The target is a type II toxin-antitoxin system RelE/ParE family toxin from Methanomicrobiaceae.

Target sequence: MTYSLLATKRFRKELSLLDDATKKRVKEALAGLIEDPFTSRPNVDIKQLKNMTPKKYRLRVGDYRIFFYIGNNEIKLLKIADRKTAYKR

Starting binder sequence: EEEEEEEEDEDDDEDERHEDRYENLLFLLDFAKFVVSSPSASDSKIESGIQQLRRVLRRYRGATGNTRLINQYYTIIRLLERKLRRRRRRSRQQ

Modelled complex:
């Protein structure tokens, strides 16, 4: 099953603030995510967030967390946060 | 019951949506270029990239008005398709 990516304005802005090496790592992880956004695996570390409606997920990339949801064959990328600030807001 | 004869000041939201759409199209193109250049991309990743770009084109081809961007999408799709065909021919020969 193949999913389309959609990126929010917030996600695109936050991605633009990352250094080039981290951007590459994020893009590599996203390429893996598109293949299967449900199965957590060593290079595609996925966790479902508790008590969220609609269901939301995070993809771990080093010290960063990419938050997303899945709907109608789409993966909507919501934001990127580092480990220290991921849940502050 | 047609109030559309008045000025179109509420088009600010439509213009903002068009700008956001354009930026998202650039993001997706950049992502696809990354996939094209990756030597380790699986056939499944390449196929997913192609399908993603085709869905975007199908939805937005007439709406964007940016011929250069649309042509870039077609170019990347063709490169990904060639990459996939080349890899599959090599598999059959072995």
């Amino acid at each position: 099953m193949t999913y389309s990516l959609l990126a929010t304005k917030r996600f695109r802005k936050e991605l633009s603030l990352l250094d080039d090496a981290t951007k590459k790592r994020v893009k590599e992880a996203l390429a893996g995510l598109i293949e299967d956004p449900f199965t957590s695996r060593p290079n595609v570390d996925i966790k479902q967030l508790k008590n969220m409606t609609p269901k939301k997920y995070r993809l771990r990339v080093g010290d960063y967390r990419i938050f997303f949801y899945i709907g109608n064959n789409e993966i909507k990328l919501l934001k990127i946060a580092d480990r220290k600030t991921a849940y502050k807001r | 019951e047609e109030e559309e004869e008045e000025e179109e000041d509420e088009d600010d939201d439509e213009d903002e949506r068009h700008e956001d759409r354009y930026e998202n199209l650039l993001f997706l193109l950049d992502f696809a270029k990354f996939v094209v250049s990756s030597p380790s991309a699986s056939d499944s990743k390449i196929e997913s990239g192609i399908q993603q770009l085709r869905r975007v084109l199908r939805r937005y081809r007439g709406a964007t008005g940016n011929t250069r961007l649309i042509n870039q999408y077609y170019t990347i799709i063709r490169l990904l398709e060639r990459k996939l065909r080349r890899r599959r021919r090599r598999s059959r020969q072995q």

All structures and binding effects here are model predictions, and experiments might show something different.

## Trial 1: E5D

Predicted affinity for the target after E5D is essentially unchanged. Binder Glu5 lies in a loop near the N-terminus and makes no steady contact with the target. Aspartate keeps the charge on a shorter side chain and makes none either. The modelled pose shifts, but the working design remains the starting sequence.

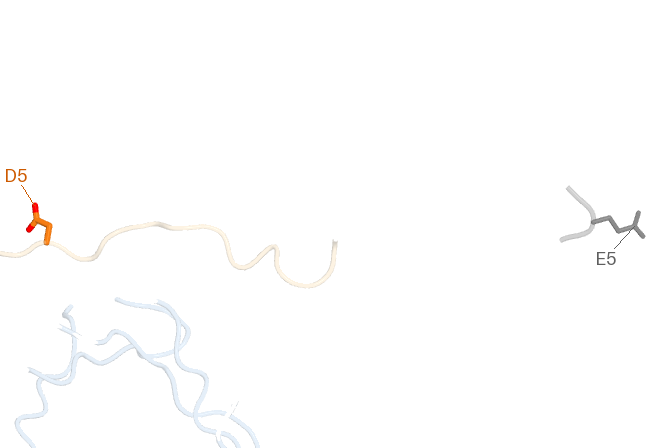
Close-up of E5D with the old binder laid onto the new pose, the old side chain gray and the new one orange; target residues, blue in these close-ups, are too distant to be drawn. Here and below, any dashes link polar atoms that lie close in one sampled model; the description keeps to bonds found in a majority of the models.

## Trial 2: K45R and R55M

The predicted effect of K45R with R55M on binding, judged against the working design, is an improvement. Both positions are in the binder's second helix. Lys45 rests against target Ala31 and Glu35 and has a backbone hydrogen bond to Glu35. Arg45 keeps the Ala31 contact and that bond, and adds a salt bridge to Glu35, a pairing well suited to arginine's broad guanidinium group. At position 55, arginine's hydrogen bond to target Ser4 gives way to methionine lying against the same strand residue.

The salt bridge and the nonpolar contact are both plausible sources of the gain, and the trial cannot separate them. Both mutations are carried forward.

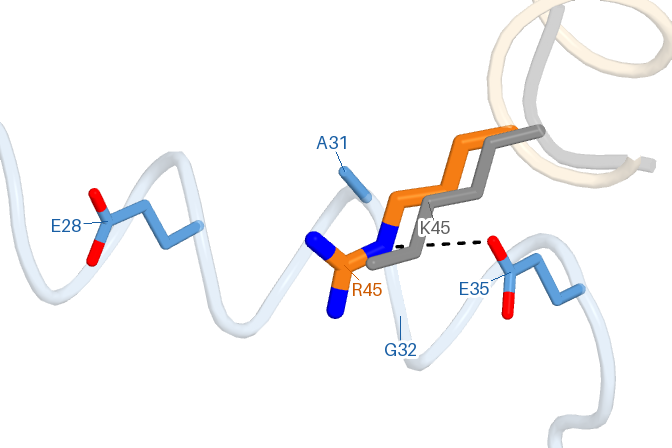
Close-up of K45R with target Glu28, Ala31, Gly32 and Glu35.

## Trial 3: E16G and Q51R

If E16G and Q51R are made, binding to the target is likely to be comparable. Position 16, in the binder's first helix, has no steady target contact as glutamate or glycine. In the second helix, Gln51 lies against target Thr2, and Arg51 keeps this contact while adding a hydrogen bond. The pose also shifts. The added bond may be worth little at an exposed site, or glycine's poor helix propensity may offset it. Neither mutation is kept.

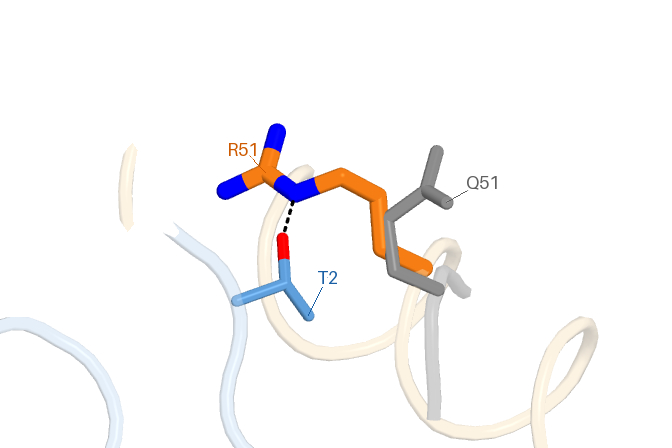
Close-up of Q51R with target Thr2.

## Trial 4: E23N

After E23N, computed affinity stays about the same. Glu23, in the binder's first helix, only grazes target Arg12 in the working design, as does the shorter, neutral asparagine. With no salt bridge to lose, the charge here seems to matter little. Glu23 stays.

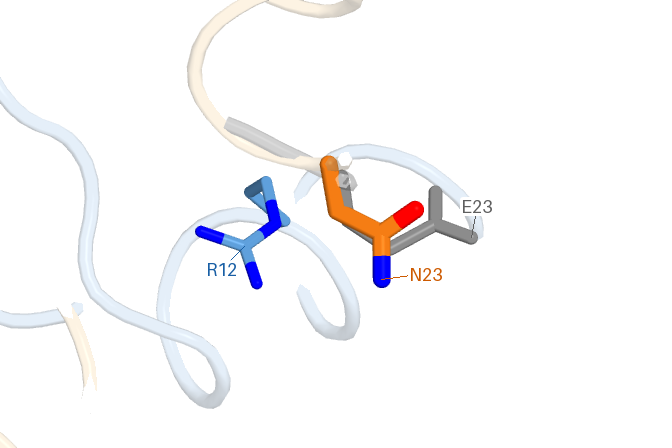
Close-up of E23N with target Arg12.

## Trial 5: F27Y and L28N

The modelled effect of F27Y with L28N is a reduction in binding. In the binder's first helix, Phe27 sits among target Leu5, Ala7, Phe11, Arg12, Leu15 and Leu77, while Leu28 leans on target Leu5. The variant cannot be placed on the target with confidence, so its contacts are unknown.

Each mutation brings a polar group to a largely hydrophobic surface, where shedding water is costly unless a hydrogen-bond partner is waiting. Either or both could be responsible, and both are dropped.

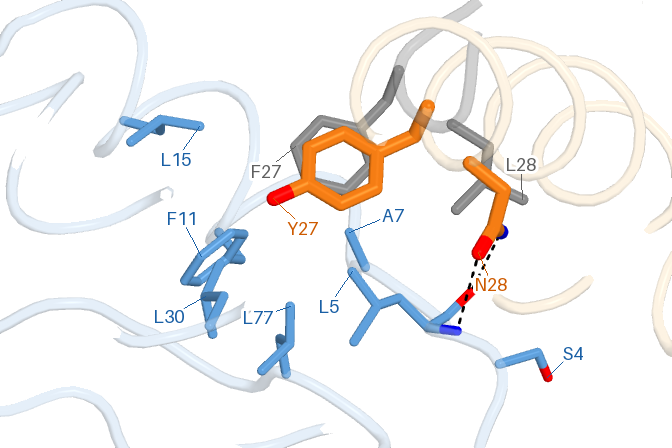
Close-up of F27Y and L28N with target Ser4, Leu5, Ala7, Phe11, Leu15, Leu30 and Leu77.

## Trial 6: R45D

If R45D is made, binding is predicted to be far poorer. Binder Arg45 contacts target Ala31 and holds Glu35 through a backbone hydrogen bond and a salt bridge. With aspartate, no reliable pose emerges. A short, negative side chain probably loses the reach that lysine and arginine share, while setting a like charge near Glu35. The working design keeps Arg45.

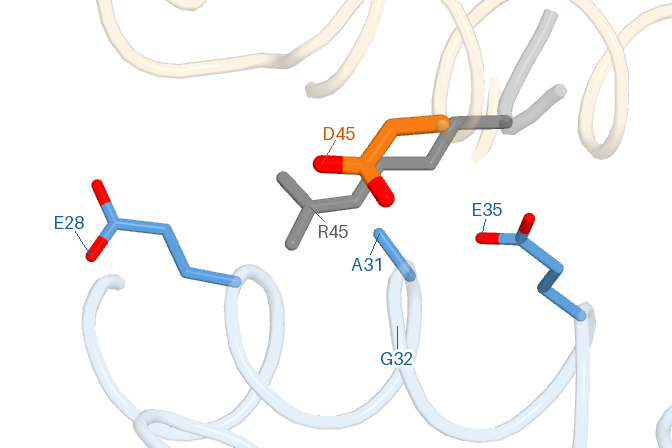
Close-up of R45D with target Glu28, Ala31, Gly32 and Glu35.

## Trial 7: Q52M

Predicted affinity after Q52M is improved. Gln52, in the binder's second helix, lies against target strand residues Ser4 and Leu5, whereas Met52 has a steady contact only with Ser4. Elsewhere, binder Ser44 gains a hydrogen bond to target Glu35, and binder Phe27 loses its contact with target Arg12.

These contacts do not clearly explain the gain. One possibility is that methionine, similar in length to glutamine but nonpolar, is easier to bury against the strand. Q52M joins the working design.

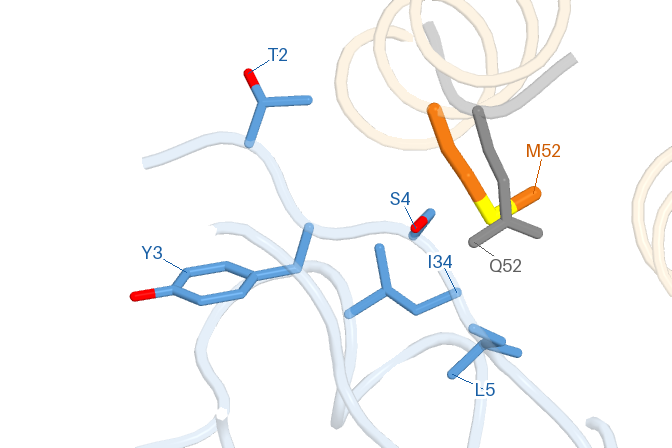
Close-up of Q52M with target Thr2, Tyr3, Ser4, Leu5 and Ile34.

## Trial 8: S38N

Judged against the working design, the predicted effect of S38N is neutral. Position 38 is in the loop between the binder's first two helices, and serine and asparagine alike only brush target Glu28. Binder Ser42 loses its hydrogen bond to target Glu35 at no evident cost, which suggests that this bond is dispensable. Ser38 is retained.

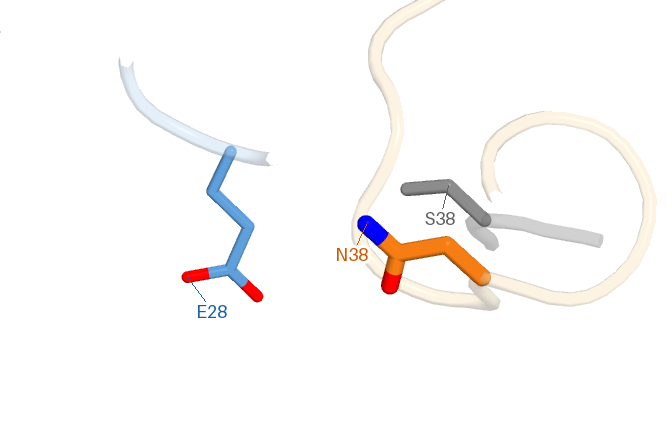
Close-up of S38N with target Glu28.

## Trial 9: D20S and M52N

With D20S and M52N together, binding is expected to be much poorer. Asp20, in the binder's first helix, forms a salt bridge with target Arg12. Ser20 loses it and makes only a glancing contact with target Ala7. Asn52 still meets target Ser4, but is shorter and more polar than methionine. The pose shifts, and the binder also loses the hydrogen bond from its Ser44 to target Glu35 and the contact of its Gln51 with target Thr2.

The missing charge pair and a poorer fit along the strand may both contribute, in unknown shares. Neither mutation goes forward.

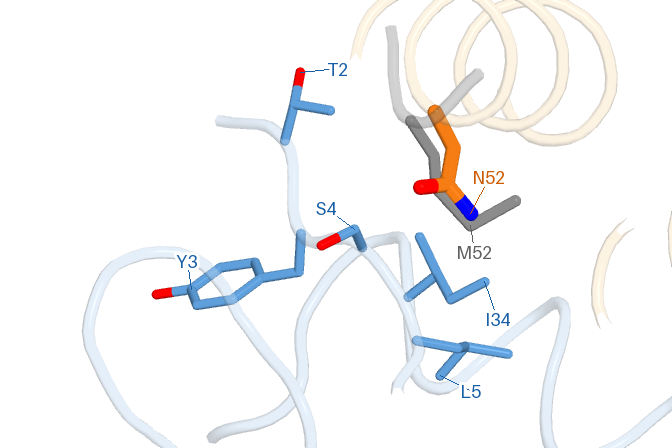
Close-up of M52N with target Thr2, Tyr3, Ser4, Leu5 and Ile34.

## Trial 10: F34K

Modelled affinity after F34K is sharply reduced. Phe34, in the binder's first helix, lies against Lys24, Lys27 and Glu28 on a target helix. The lysine variant has no dependable pose.

Although these target residues are charged, their side chains have nonpolar stems that can support an aromatic ring. Lysine could in principle pair with Glu28, but it gives up the flat ring and brings positive charge toward the target's lysines, which may explain the loss. Phe34 stays.

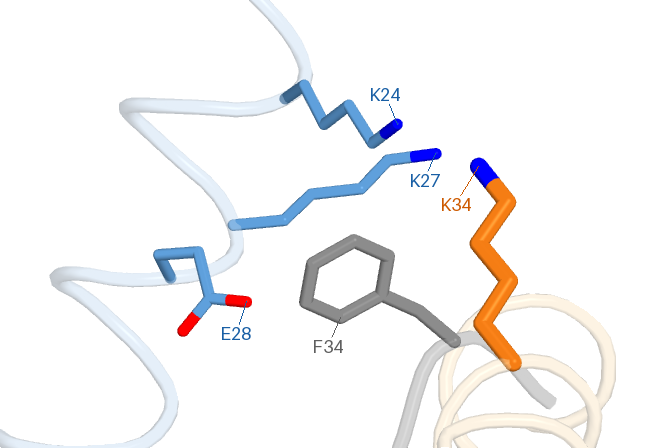
Close-up of F34K, with the variant laid onto the earlier design's pose, showing target Lys24, Lys27 and Glu28.

## Trial 11: F27I

The computed effect of F27I on binding is a large reduction. Binder Phe27 nestles among target Leu5, Ala7, Phe11, Leu15 and Leu77, and with isoleucine the binder can no longer be positioned confidently. Isoleucine is hydrophobic too, but smaller and branched close to the backbone. Taken with trial 5, this suggests that the site favors a large, flat and wholly nonpolar side chain, although tyrosine is never tested alone. Phe27 is kept.

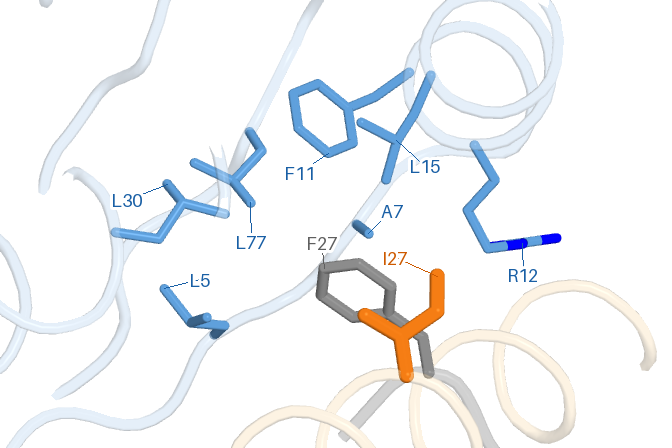
Close-up of F27I, with the variant laid onto the earlier design's pose, showing target Leu5, Ala7, Phe11, Arg12, Leu15, Leu30 and Leu77.

## Trial 12: E1I

If E1I is made, predicted binding is comparable. The binder's first residue has no steady target contact, whether acidic or hydrophobic. The hydrogen bond from binder Ser42 to target Glu35 disappears again without apparent penalty. The mutation is not adopted.

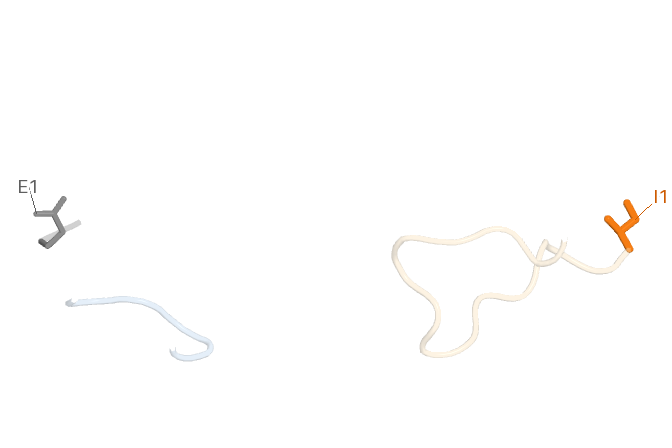
Close-up of E1I with the old binder laid onto the new pose, with no target residue near enough to draw.

## Trial 13: V35L

Predicted affinity after V35L is greatly improved. Val35, late in the binder's first helix, has no steady target contact, and Leu35 makes only a faint one with target Ala31. More changes around it. Binder Ser40 gains a hydrogen bond to target Glu28, and binder Arg45 now lies against target Gly32, though it also comes near the like charge of target Arg41. Binder Phe31 loses contact with target Leu5, and binder Ser42 loses its bond to target Glu35.

Leucine's own contact seems too slight to explain so large a gain. It reaches farther than valine and suits a helix better, so it may help settle the binder's helices and connecting loop against the target. V35L is carried forward.

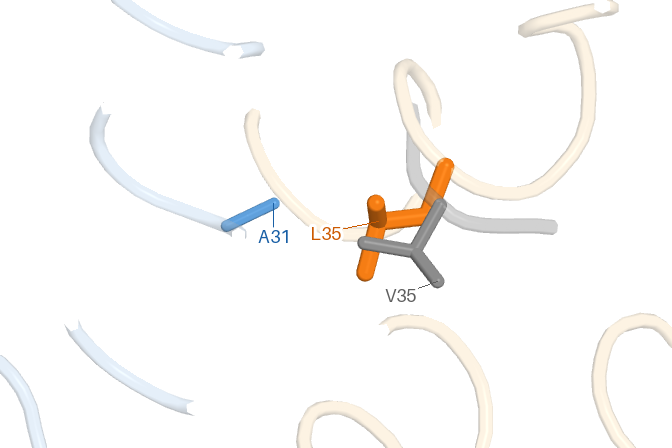
Close-up of V35L with target Ala31.

## Trial 14: E3D

Against the updated working design, the modelled effect of E3D is neutral. Position 3 is in the binder's N-terminal loop, and neither acid contacts the target steadily. Binder Phe31 regains its contact with target Leu5, with no clear benefit. Glu3 stays.

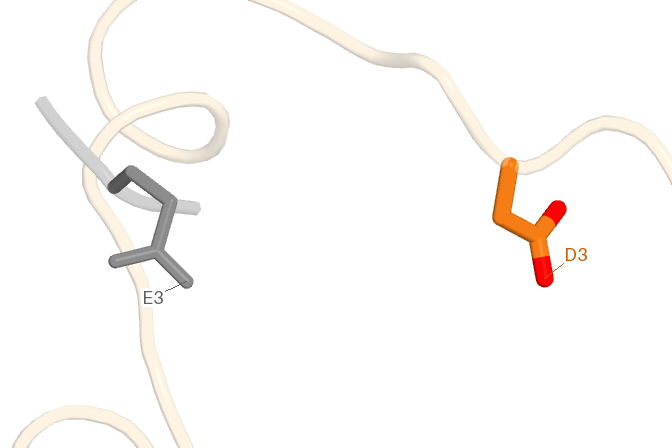
Close-up of E3D with the old binder laid onto the new pose, with no target residue close enough to appear.

## Trial 15: E5D

If E5D is made in the current working design, binding is again likely to be comparable. As in trial 1, the pose shifts, and neither side chain at this binder loop position forms a lasting target contact. The mutation is set aside.

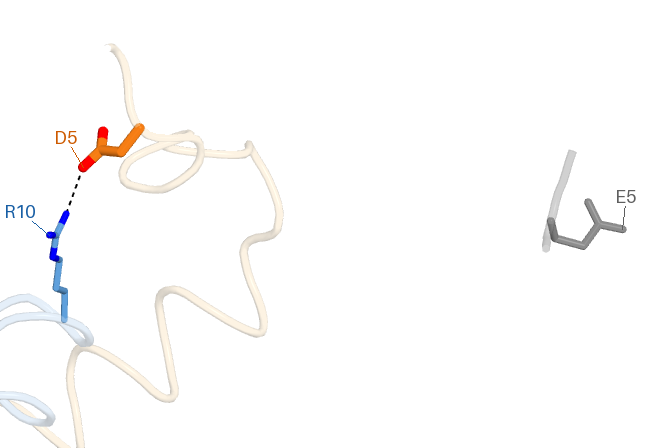
Close-up of E5D with the old binder laid onto the new pose, showing target Arg10.

## Trial 16: D30S

Computed affinity after D30S is reduced. Asp30, in the binder's first helix, forms a salt bridge with target Lys27, which the small, uncharged serine hardly reaches. The pose shifts, and binder Arg45 is no longer close to target Arg41. Any relief of that repulsion appears too small to make up for the lost salt bridge. Asp30 is retained.

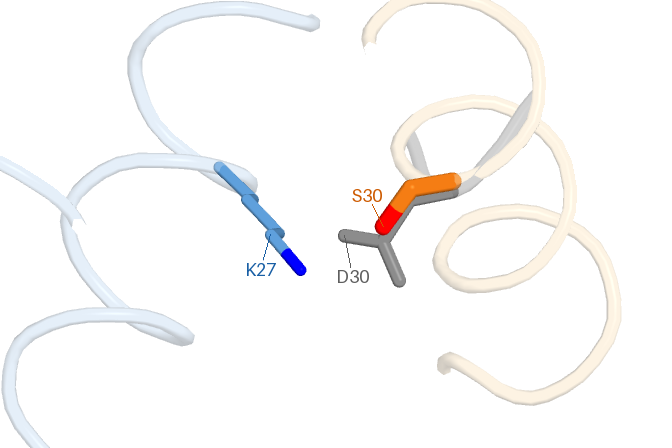
Close-up of D30S with target Lys27.

## The final design

The best design overall is the one from trial 13, carrying V35L, K45R, Q52M and R55M. It is predicted to bind far better than the starting design, and its modelled interface is confident.

Final binder sequence: EEEEEEEEDEDDDEDERHEDRYENLLFLLDFAKFLVSSPSASDSRIESGIQMLRMVLRRYRGATGNTRLINQYYTIIRLLERKLRRRRRRSRQQ

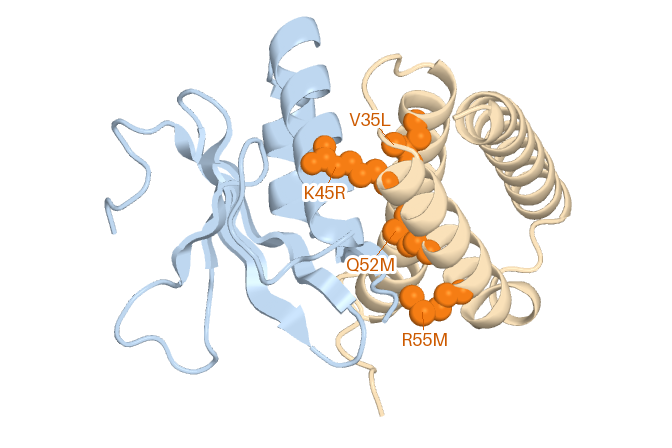
The whole final complex, with the target pale blue, the binder pale orange and the side chains that differ from the start as orange spheres.

## What the predictions favor for this target

The predictions favor a nonpolar center on the binder's first helix. Phe27 fills the site formed by target Leu5, Ala7, Phe11, Leu15 and Leu77, and Phe34 covers target Lys24, Lys27 and Glu28. Between them, binder Leu28 meets target Leu5, and binder Phe31, never mutated, meets target Lys27, Leu30, Ala31 and Ile34. Leucine is strongly preferred to valine at binder position 35, probably for indirect reasons.

Around this center, the models favor complementary charges: an acid at binder position 30 for target Lys27, and a long, basic side chain at 45 for target Glu35. Binder Asp20 pairs with target Arg12 and binder Arg59 with target Glu74, though neither is tested alone. Along the target's N-terminal strand, methionine is favored at binder position 52, where it finally contacts target Ser4 and Ile34. Binder Met55 lies over target Thr2, Tyr3 and Ser4, but its contribution is not separated from that of Arg45.

The predictions argue against replacing the ring at binder position 27 with isoleucine or the one at 34 with lysine, placing an acid at 45, or removing the acid at 30. The pairs F27Y with L28N and D20S with M52N are also disfavored. The mutations tried at the binder's N-terminus and at its marginal positions 23 and 38 make little predicted difference.